# Designing a minibinder for a DUF3828 protein

The target is a DUF3828 domain-containing protein from Cyanophyceae.

Target sequence: MPLPQLMPVLAAVALTPCPAPVQVQLDGLYRWQVARQERSGPIEIKSQQSRFTPGLYQKLRRAYGLNPASGRFVDFDLFSGTQVSTFGAKVLGCTALPGGGLEARVAVQAGLRNRPSEAPQQLHYQLVRGPAGSWKIADIVYAHPAGFRLSSYLAELLGPKL

Starting binder: MKKRIRFSPPPRGKDGKYLLPAIEVTIPDTEEELKEAVREVKRLGFPHRRIVYEENGEEITVDYDLPEVKD

Computed backbone of the complex, before any changes:
């Protein structure tokens, strides 16, 4: 009887400290996220344009334009994956992506009345190199339960029917 | 006294399963804290259905077109 001779070595991809520019980028995004929640009204994603790749930003701009009065296109917050407030976030570390990009794991502290939920939300930011050594957000992955990707959602939302 | 509020983001995949996990937040069970929590949820302004919570076994749902949430 043949036996499998191959024993796959599953190398755990260890988190490493993110480069400082990635840390600064995500810290700035969440500073804006926390601050903007103090105001009612449309989400002004244009102020954050420089944080995203042009491709992702164009899709976000189109999506937020679908309902100009509300300024929202989906029933959850993109930067927490929840329907509650964001208190802040912690960048846990990075892993390398093919082609020289990085995936940053972010623990988002969400809740109400400054009381956090029982566990932070885990978002994975995928970043690529931009001009002058900058890093641009190319995608967000909502890791649980199914690894839902923002870019895929936006493509479906904006695709053949728009 | 504490009140547990459950939020289940509506988005579902093609198979009907939720795309995002439910989240629970526990706040003090006082009139002031409930009013402030309702105001906070209202400010977040999701377009189709706001966050629901339970009070006395009853699920309270705030519609986008009805921005005020009962205390």
């Amino acid at each position: 009887m043949p036996l499998p001779q191959l024993m796959p070595v599953l190398a755990a991809v260890a988190l490493t400290p993110c480069p400082a520019p990635v840390q600064v980028q995500l810290d700035g995004l969440y500073r804006w996220q926390v601050a903007r929640q103090e105001r009612s009204g449309p989400i002004e994603i244009k102020s954050q344009q420089s944080r995203f790749t042009p491709g992702l930003y164009q899709k976000l701009r189109r999506a937020y334009g679908l309902n100009p009065a509300s300024g929202r296109f989906v029933d959850f917050d993109l930067f927490s994956g929840t329907q509650v407030s964001t208190f802040g976030a912690k960048v846990l570390g990075c892993t390398a992506l093919p082609g020289g990009g990085l995936e940053a794991r972010v623990a988002v502290q969400a809740g109400l009345r400054n009381r956090p939920s029982e566990a932070p939300q885990q978002l994975h930011y995928q970043l690529v190199r931009g001009p002058a050594g900058s890093w641009k957000i190319a995608d967000i992955v909502y890791a649980h339960p199914a690894g839902f990707r923002l870019s895929s959602y936006l493509a479906e939302l904006l695709g053949p029917k728009l | 006294m504490k009140k547990r509020i459950r939020f289940s983001p509506p988005p579902r995949g093609k198979d009907g399963k939720y795309l995002l996990p439910a989240i629970e937040v526990t706040i003090p069970d006082t009139e002031e804290e409930l009013k402030e929590a309702v105001r906070e949820v209202k400010r977040l302004g999701f377009p189709h259905r706001r966050i629901v919570y339970e009070e006395n076994g009853e699920e309270i749902t705030v519609d986008y077109d009805l921005p005020e949430v009962k205390d």

All structures and outcomes here are computed predictions, not experimental measurements.

## The binder's second strand

Round 1 puts alanine in place of Pro11, which rests on target Phe76, and valine in place of Ile23, which contacts target Thr82, Ser117 and Gln121. How does predicted affinity change?

Result: It holds steady, so the starting binder remains the parent sequence. Ala11 only grazes Phe76 and Val23 keeps just Thr82, suggesting the lost contacts are dispensable.

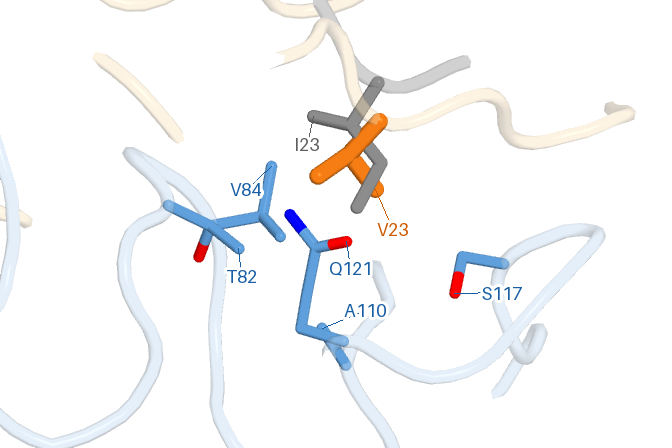
Valine in place of Ile23 near target Thr82, Ser117 and Gln121, with the old side chain gray, the new orange and target residues blue. In every panel, a dashed line is a polar contact in that particular model; only those that persist from model to model count as bonds in the text.

Round 2 tries leucine in place of Pro21 (on target His144), tyrosine in place of Glu24 (near target Glu118), lysine in place of Glu33 (salt-bridged to target Arg113) and serine in place of Pro47 (on target Arg72). Would this variant lose grip?

Result: No, its modelled grip stays about the same, and the parent stands. Tyr24 pairs backbones with Glu118, while Lys33 loses the salt bridge. Gain and loss may cancel.

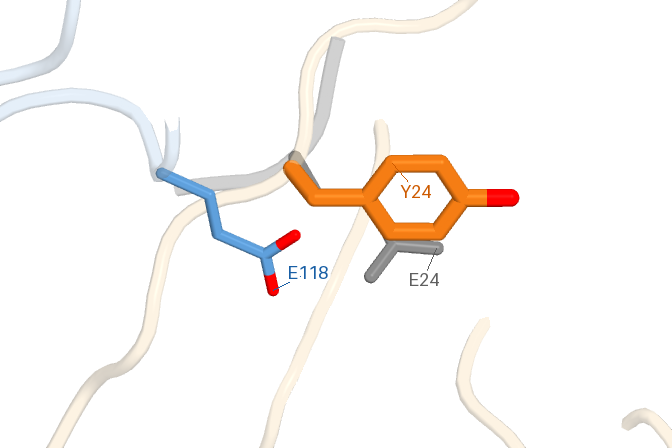
Tyrosine in place of Glu24, beside target Glu118.

Round 3 has arginine in place of Ile23, the strand residue over target Thr82, and histidine in place of Arg43, which touches target Ser40 from the helix. Does this weaken the binder?

Result: Yes, it is predicted to be far weaker, with no reliable pose, and is dropped. A long, charged side chain may fit poorly where isoleucine and valine sit, though His43 could share the blame.

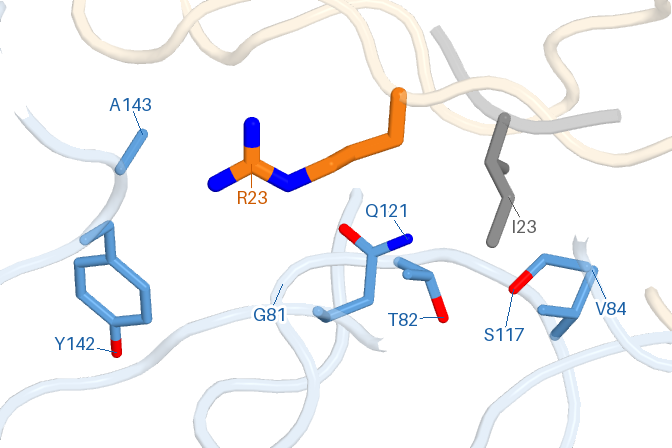
Arginine in place of Ile23, among target Thr82, Val84, Gln121 and Tyr142.

Round 4 brings phenylalanine in place of Val25, which lies against target Gly111, Leu112, Arg115 and Ser117. It adds methionine in place of both Pro28 (on target Arg115) and Arg49 (at the fringe), and tyrosine in place of His48 (on target Asp75). What happens to the interaction?

Result: It loosens in the prediction, so the parent stays. Phe25 reaches target Val84 and Pro116, but Met28 and Tyr48 give up their old partners. The ring may be too bulky here.

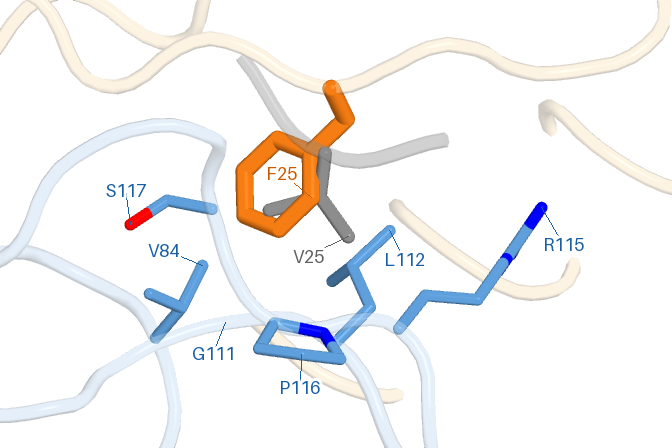
Phenylalanine in place of Val25, by target Val84, Leu112 and Ser117.

## The loops around target Phe76

Round 5 uses proline in place of Leu20, which nestles among target Phe76, Gly81, Tyr142 and Phe148, and lysine in place of Phe46, which covers target Asp75, Phe76, Asp77 and Gln83. Away from the main contacts come valine in place of Arg49 and lysine in place of Ile51. Should this bind worse than the parent?

Result: Yes, far worse by prediction, and it is discarded. No credible complex emerges, plausibly because two hydrophobic anchors vanish together.

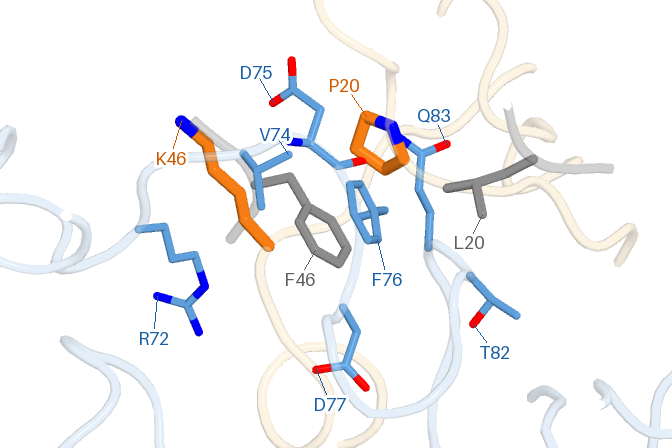
Proline in place of Leu20 and lysine in place of Phe46, laid onto the parent's pose near target Asp75, Phe76 and Gln83.

Round 6 sets tyrosine in place of Leu20, in that same aromatic cluster, and methionine in place of Ile27, which leans on target Arg115. Is binding going to suffer?

Result: Yes, predicted binding is worse, and the parent remains. Met27 hydrogen-bonds to Arg115 through its backbone, but Tyr20 touches only target Asp75 and Phe76. The ring apparently cannot sit where leucine does.

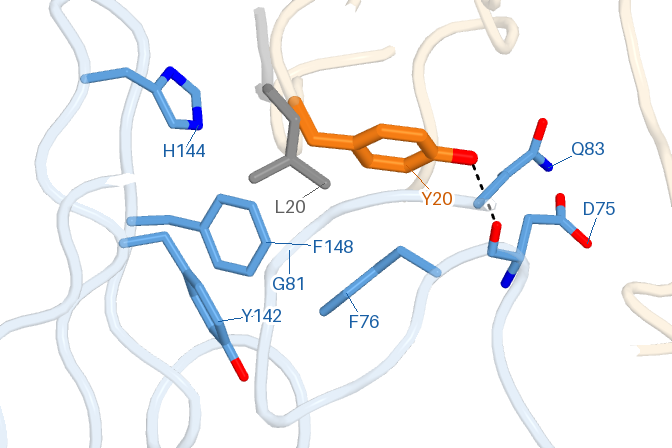
Tyrosine in place of Leu20, with target Asp75, Phe76, Tyr142 and Phe148.

Round 7 puts isoleucine in place of Leu19 (on target Phe148) and alanine in place of Pro11 (on target Phe76), Glu24 (near target Glu118) and the peripheral Arg49. Which way does predicted affinity move?

Result: It rises, and all four swaps enter the parent sequence. Ala24 pairs backbones with Glu118, and binder Arg12 gains a salt bridge to target Asp75. Removing repulsion between two glutamates probably helps, though no swap is isolated.

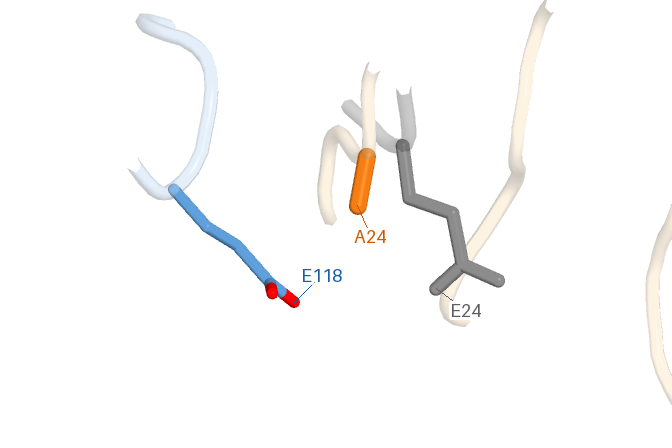
Alanine in place of Glu24, beside target Glu118.

Round 8 combines glutamate in place of Phe7 (on target Val84 and Leu112), phenylalanine in place of Leu20 (in the aromatic cluster), aspartate in place of Glu40 (on target Leu112) and glycine in place of Pro47 (now on target Asp75). Would the grip loosen?

Result: Yes, the expected grip loosens greatly, leaving no trustworthy pose, and nothing is kept. Charge against a hydrophobic patch and another ring at position 20 are both plausible causes.

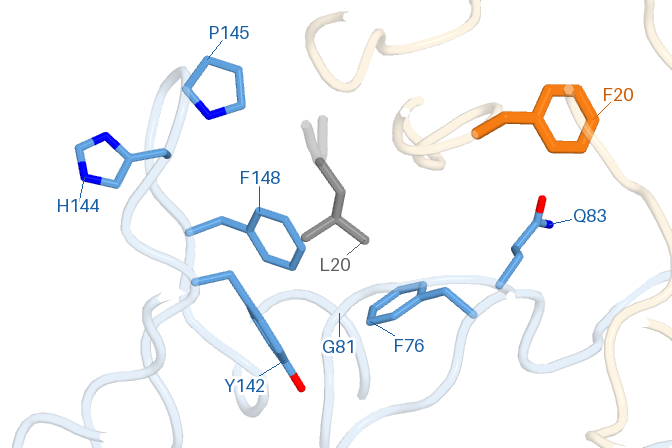
Phenylalanine in place of Leu20, laid onto the parent's pose among target Phe76, Tyr142 and Phe148.

## The charges at target Asp75 and Arg113

Round 9 introduces serine in place of the noncontacting Ala22, valine in place of Ile23 (over target Thr82), lysine in place of Pro47 (on target Asp75) and arginine in place of His48 (now backbone-bonded to target Gln83). Is this a weaker binder?

Result: No, it is predicted to be stronger and becomes the parent. Arg48 forms a salt bridge with Asp75, and the Lys47 backbone hydrogen-bonds to the same aspartate. These seem likelier contributors than Val23, which brought no evident gain in round 1.

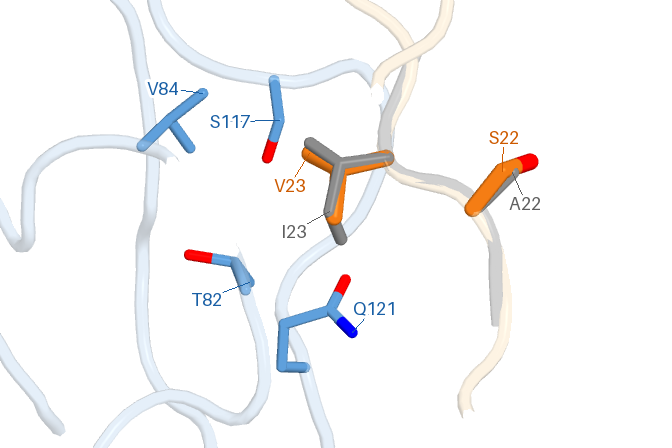
Valine in place of Ile23 and serine in place of Ala22, near target Thr82, Val84 and Gln121.

Round 10 reverses two helix charges, with arginine in place of Glu33 and lysine in place of Glu36, both of which meet target Arg113. What does that do to the interaction?

Result: The computed interaction loosens sharply, and both swaps are dropped. Neither new residue holds a contact. Lys33 was tolerated in round 2 with Glu36 intact, so Lys36 or the double reversal may be what the target's arginines repel.

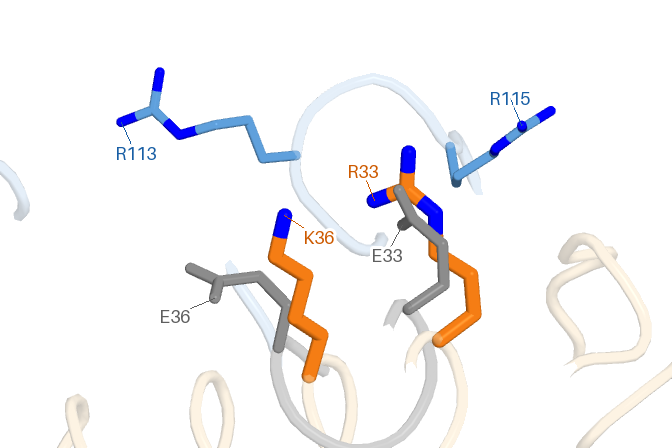
Arginine in place of Glu33 and lysine in place of Glu36, by target Arg113 and Arg115.

Round 11 tries arginine in place of Pro10, which brushes target Gln83, and aspartate in place of Pro67, off the interface. Should this variant bind worse?

Result: No, it is predicted to bind better and takes over as parent. Arg10 only skims target Asp75 and Phe76, while binder Arg12 trades its Asp75 salt bridge for a backbone hydrogen bond to target Tyr153. The contacts do not clearly explain the gain.

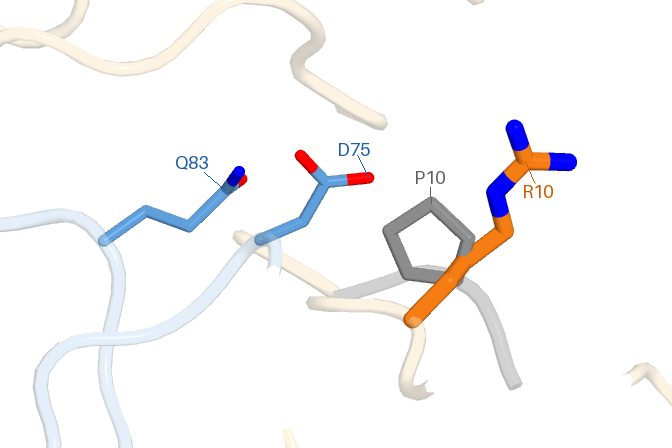
Arginine in place of Pro10, near target Asp75 and Gln83.

## From target Phe148 to Glu118

Round 12 has serine in place of Ile19 (grazing target Ala143 and Phe148), leucine in place of Val23 (on target Thr82), threonine in place of Ala24 (paired with target Glu118) and phenylalanine in place of the noncontacting Tyr64. Is binding going to be worse?

Result: Yes, worse in the model, so the parent stays. Leu23 touches more of the target, Ser19 bonds to target His144 and Thr24 keeps the pairing. However, binder Arg4 leaves Glu118 and Arg12 leaves target Tyr153, which may outweigh those additions.

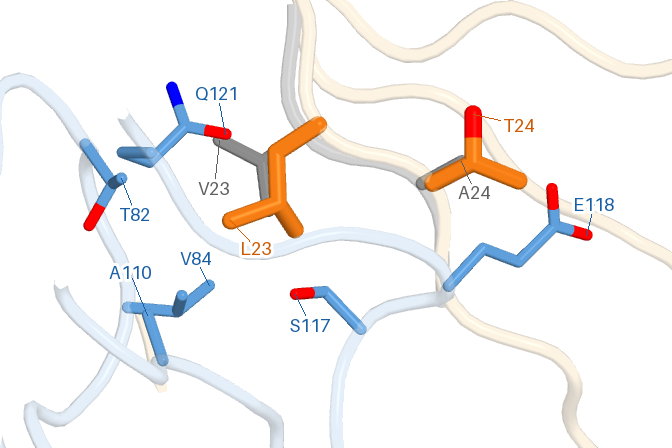
Leucine in place of Val23 and threonine in place of Ala24, with target Thr82, Val84 and Glu118.

Round 13 puts phenylalanine in place of Tyr18, which lies on target Phe148 and Tyr153 and hydrogen-bonds to target Glu156, and leucine in place of Val41, on target Gln83. How does predicted affinity respond?

Result: It barely moves, and the parent is unchanged. Phe18 keeps the packing without the hydrogen bond, and Leu41 shifts to target Val84 and Leu112. The ring at 18 probably matters more than its hydroxyl.

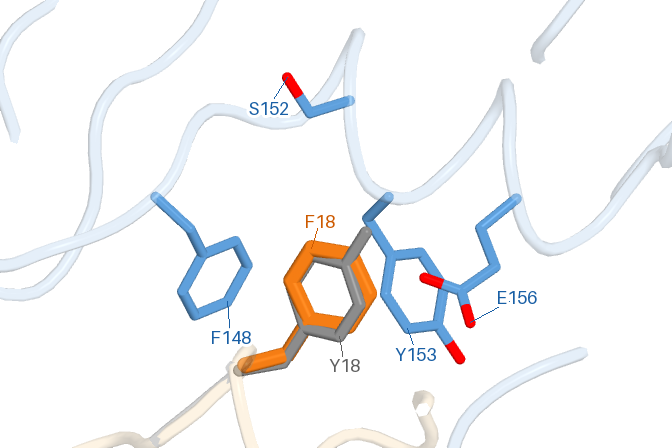
Phenylalanine in place of Tyr18, against target Phe148, Tyr153 and Glu156.

Round 14 brings arginine in place of Ala24 (paired with target Glu118), tryptophan in place of both Val25 (on target Leu112, Arg115 and Ser117) and the barely engaged Thr26, and glutamine in place of Val41 (on target Gln83). Would this variant lose grip?

Result: Yes, its predicted grip is far looser, and it is set aside. Trp25 takes over the Glu118 pairing and Trp26 moves onto Leu112, while binder Tyr18 loses target Phe148. The bulky rings seem to push the strand out of register.

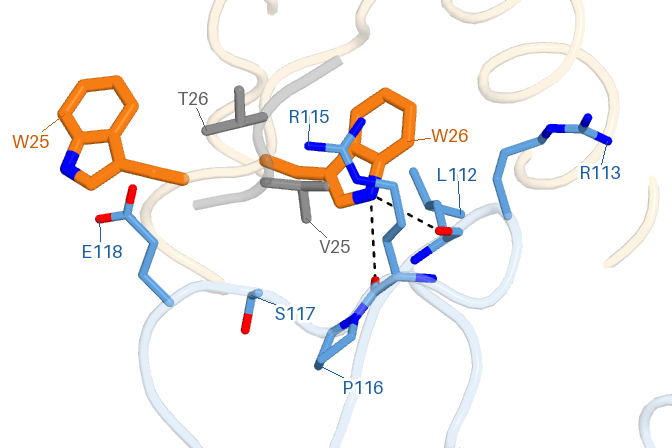
Tryptophan in place of Val25 and Thr26, near target Leu112, Arg115 and Glu118.

## Around target Arg72 and Arg115

Round 15 sets leucine in place of the noncontacting Asp29 and lysine in place of Phe46, which spans target Arg72, Asp75, Phe76, Asp77 and Gln83. Does this make a weaker binder?

Result: Yes, a far weaker one by prediction, and the parent stands. Lys46 brings positive charge close to Arg72, the pose shifts, and binder Tyr18 loses its contacts. Since Leu29 hardly meets the target, losing the ring is the likelier cause.

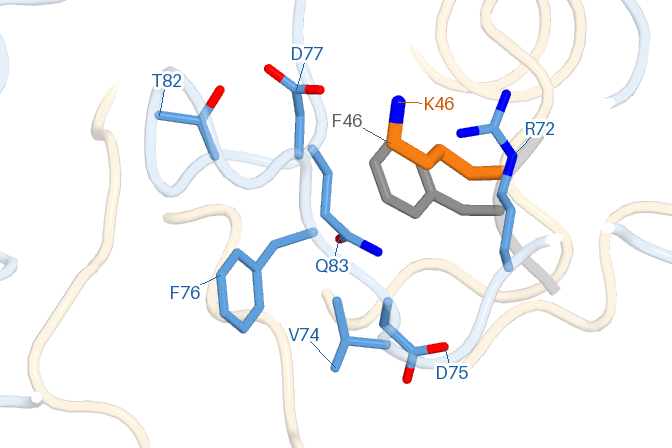
Lysine in place of Phe46, among target Arg72, Asp75, Phe76 and Gln83.

Round 16 uses glutamate in place of both Pro28, which rests on target Arg115, and Asp63, which has no stable contact. What becomes of the interaction?

Result: The modelled interaction tightens, and both swaps join the parent sequence. Glu28 scarcely touches Arg115, but binder Glu33 gains a salt bridge to it. Extra negative charge near this arginine may help, though that bridge also appeared in variants that lost ground.

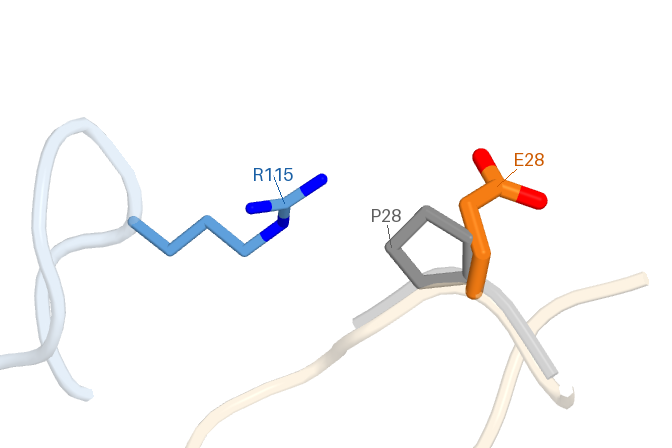
Glutamate in place of Pro28, beside target Arg115.

Round 17 tries glutamine in place of Ile27, on target Arg115, and serine in place of Phe46, on the target loop around Phe76. Should this bind worse than the parent?

Result: Yes, it is expected to bind worse and is not kept. Gln27 still meets Arg115, but Ser46 offers only a hydrogen bond to target Arg72, probably a poor exchange for the ring's broad packing.

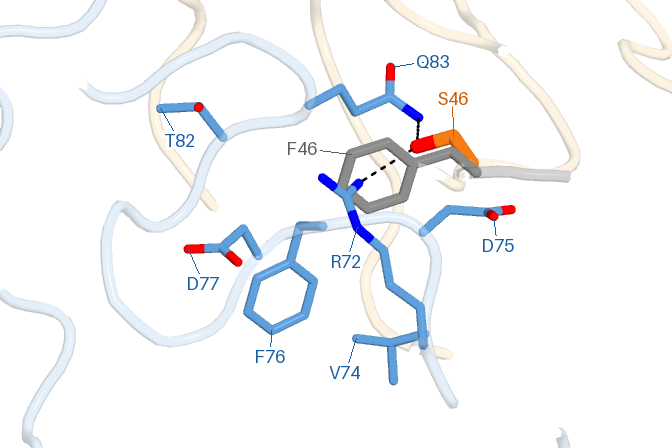
Serine in place of Phe46, with target Arg72, Asp75, Phe76 and Gln83.

## What this target wants

The best design comes from round 16 and carries the swaps of rounds 7, 9 and 11 too. Its modelled interface is confident, and it is predicted to bind far better than the starting binder.

Final binder: MKKRIRFSPRARGKDGKYILPSVAVTIEDTEEELKEAVREVKRLGFKRARIVYEENGEEITVEYDLDEVKD

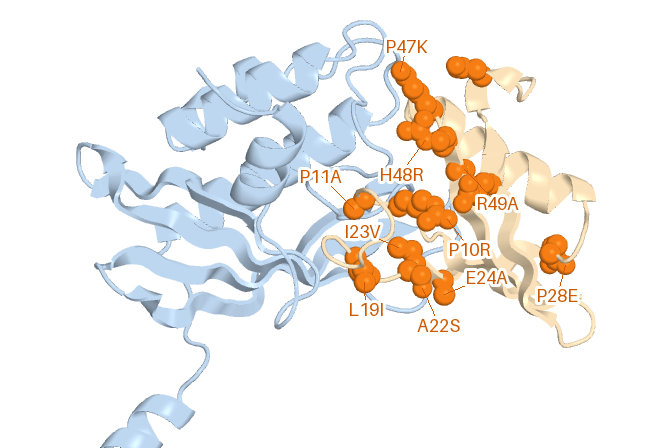
The final complex, with the target pale blue, the binder pale orange and side chains that differ from the start as orange spheres.

The predictions favor keeping the binder's hydrophobic anchors: Leu20 among target Phe76, Tyr142 and Phe148, Phe46 on the target's Phe76 loop, and Phe7 on target Val84 and Leu112. Binder position 18 accepts tyrosine or phenylalanine. Along the second strand, the preferred pattern is compact, with Val23, Ala24 and Val25 accompanying a backbone pairing to target Glu118.

Around these anchors, the models favor complementary charge: binder Arg48 at target Asp75, and binder glutamates at 28, 33, 36 and 40 toward target Arg113 and Arg115.

They disfavor rings or proline at binder position 20, large aromatics at 25, arginine at 23, polar replacements for Phe46, and positive charges at both 33 and 36. Because every round combines swaps, these preferences are inferences, firmest where several variants agree.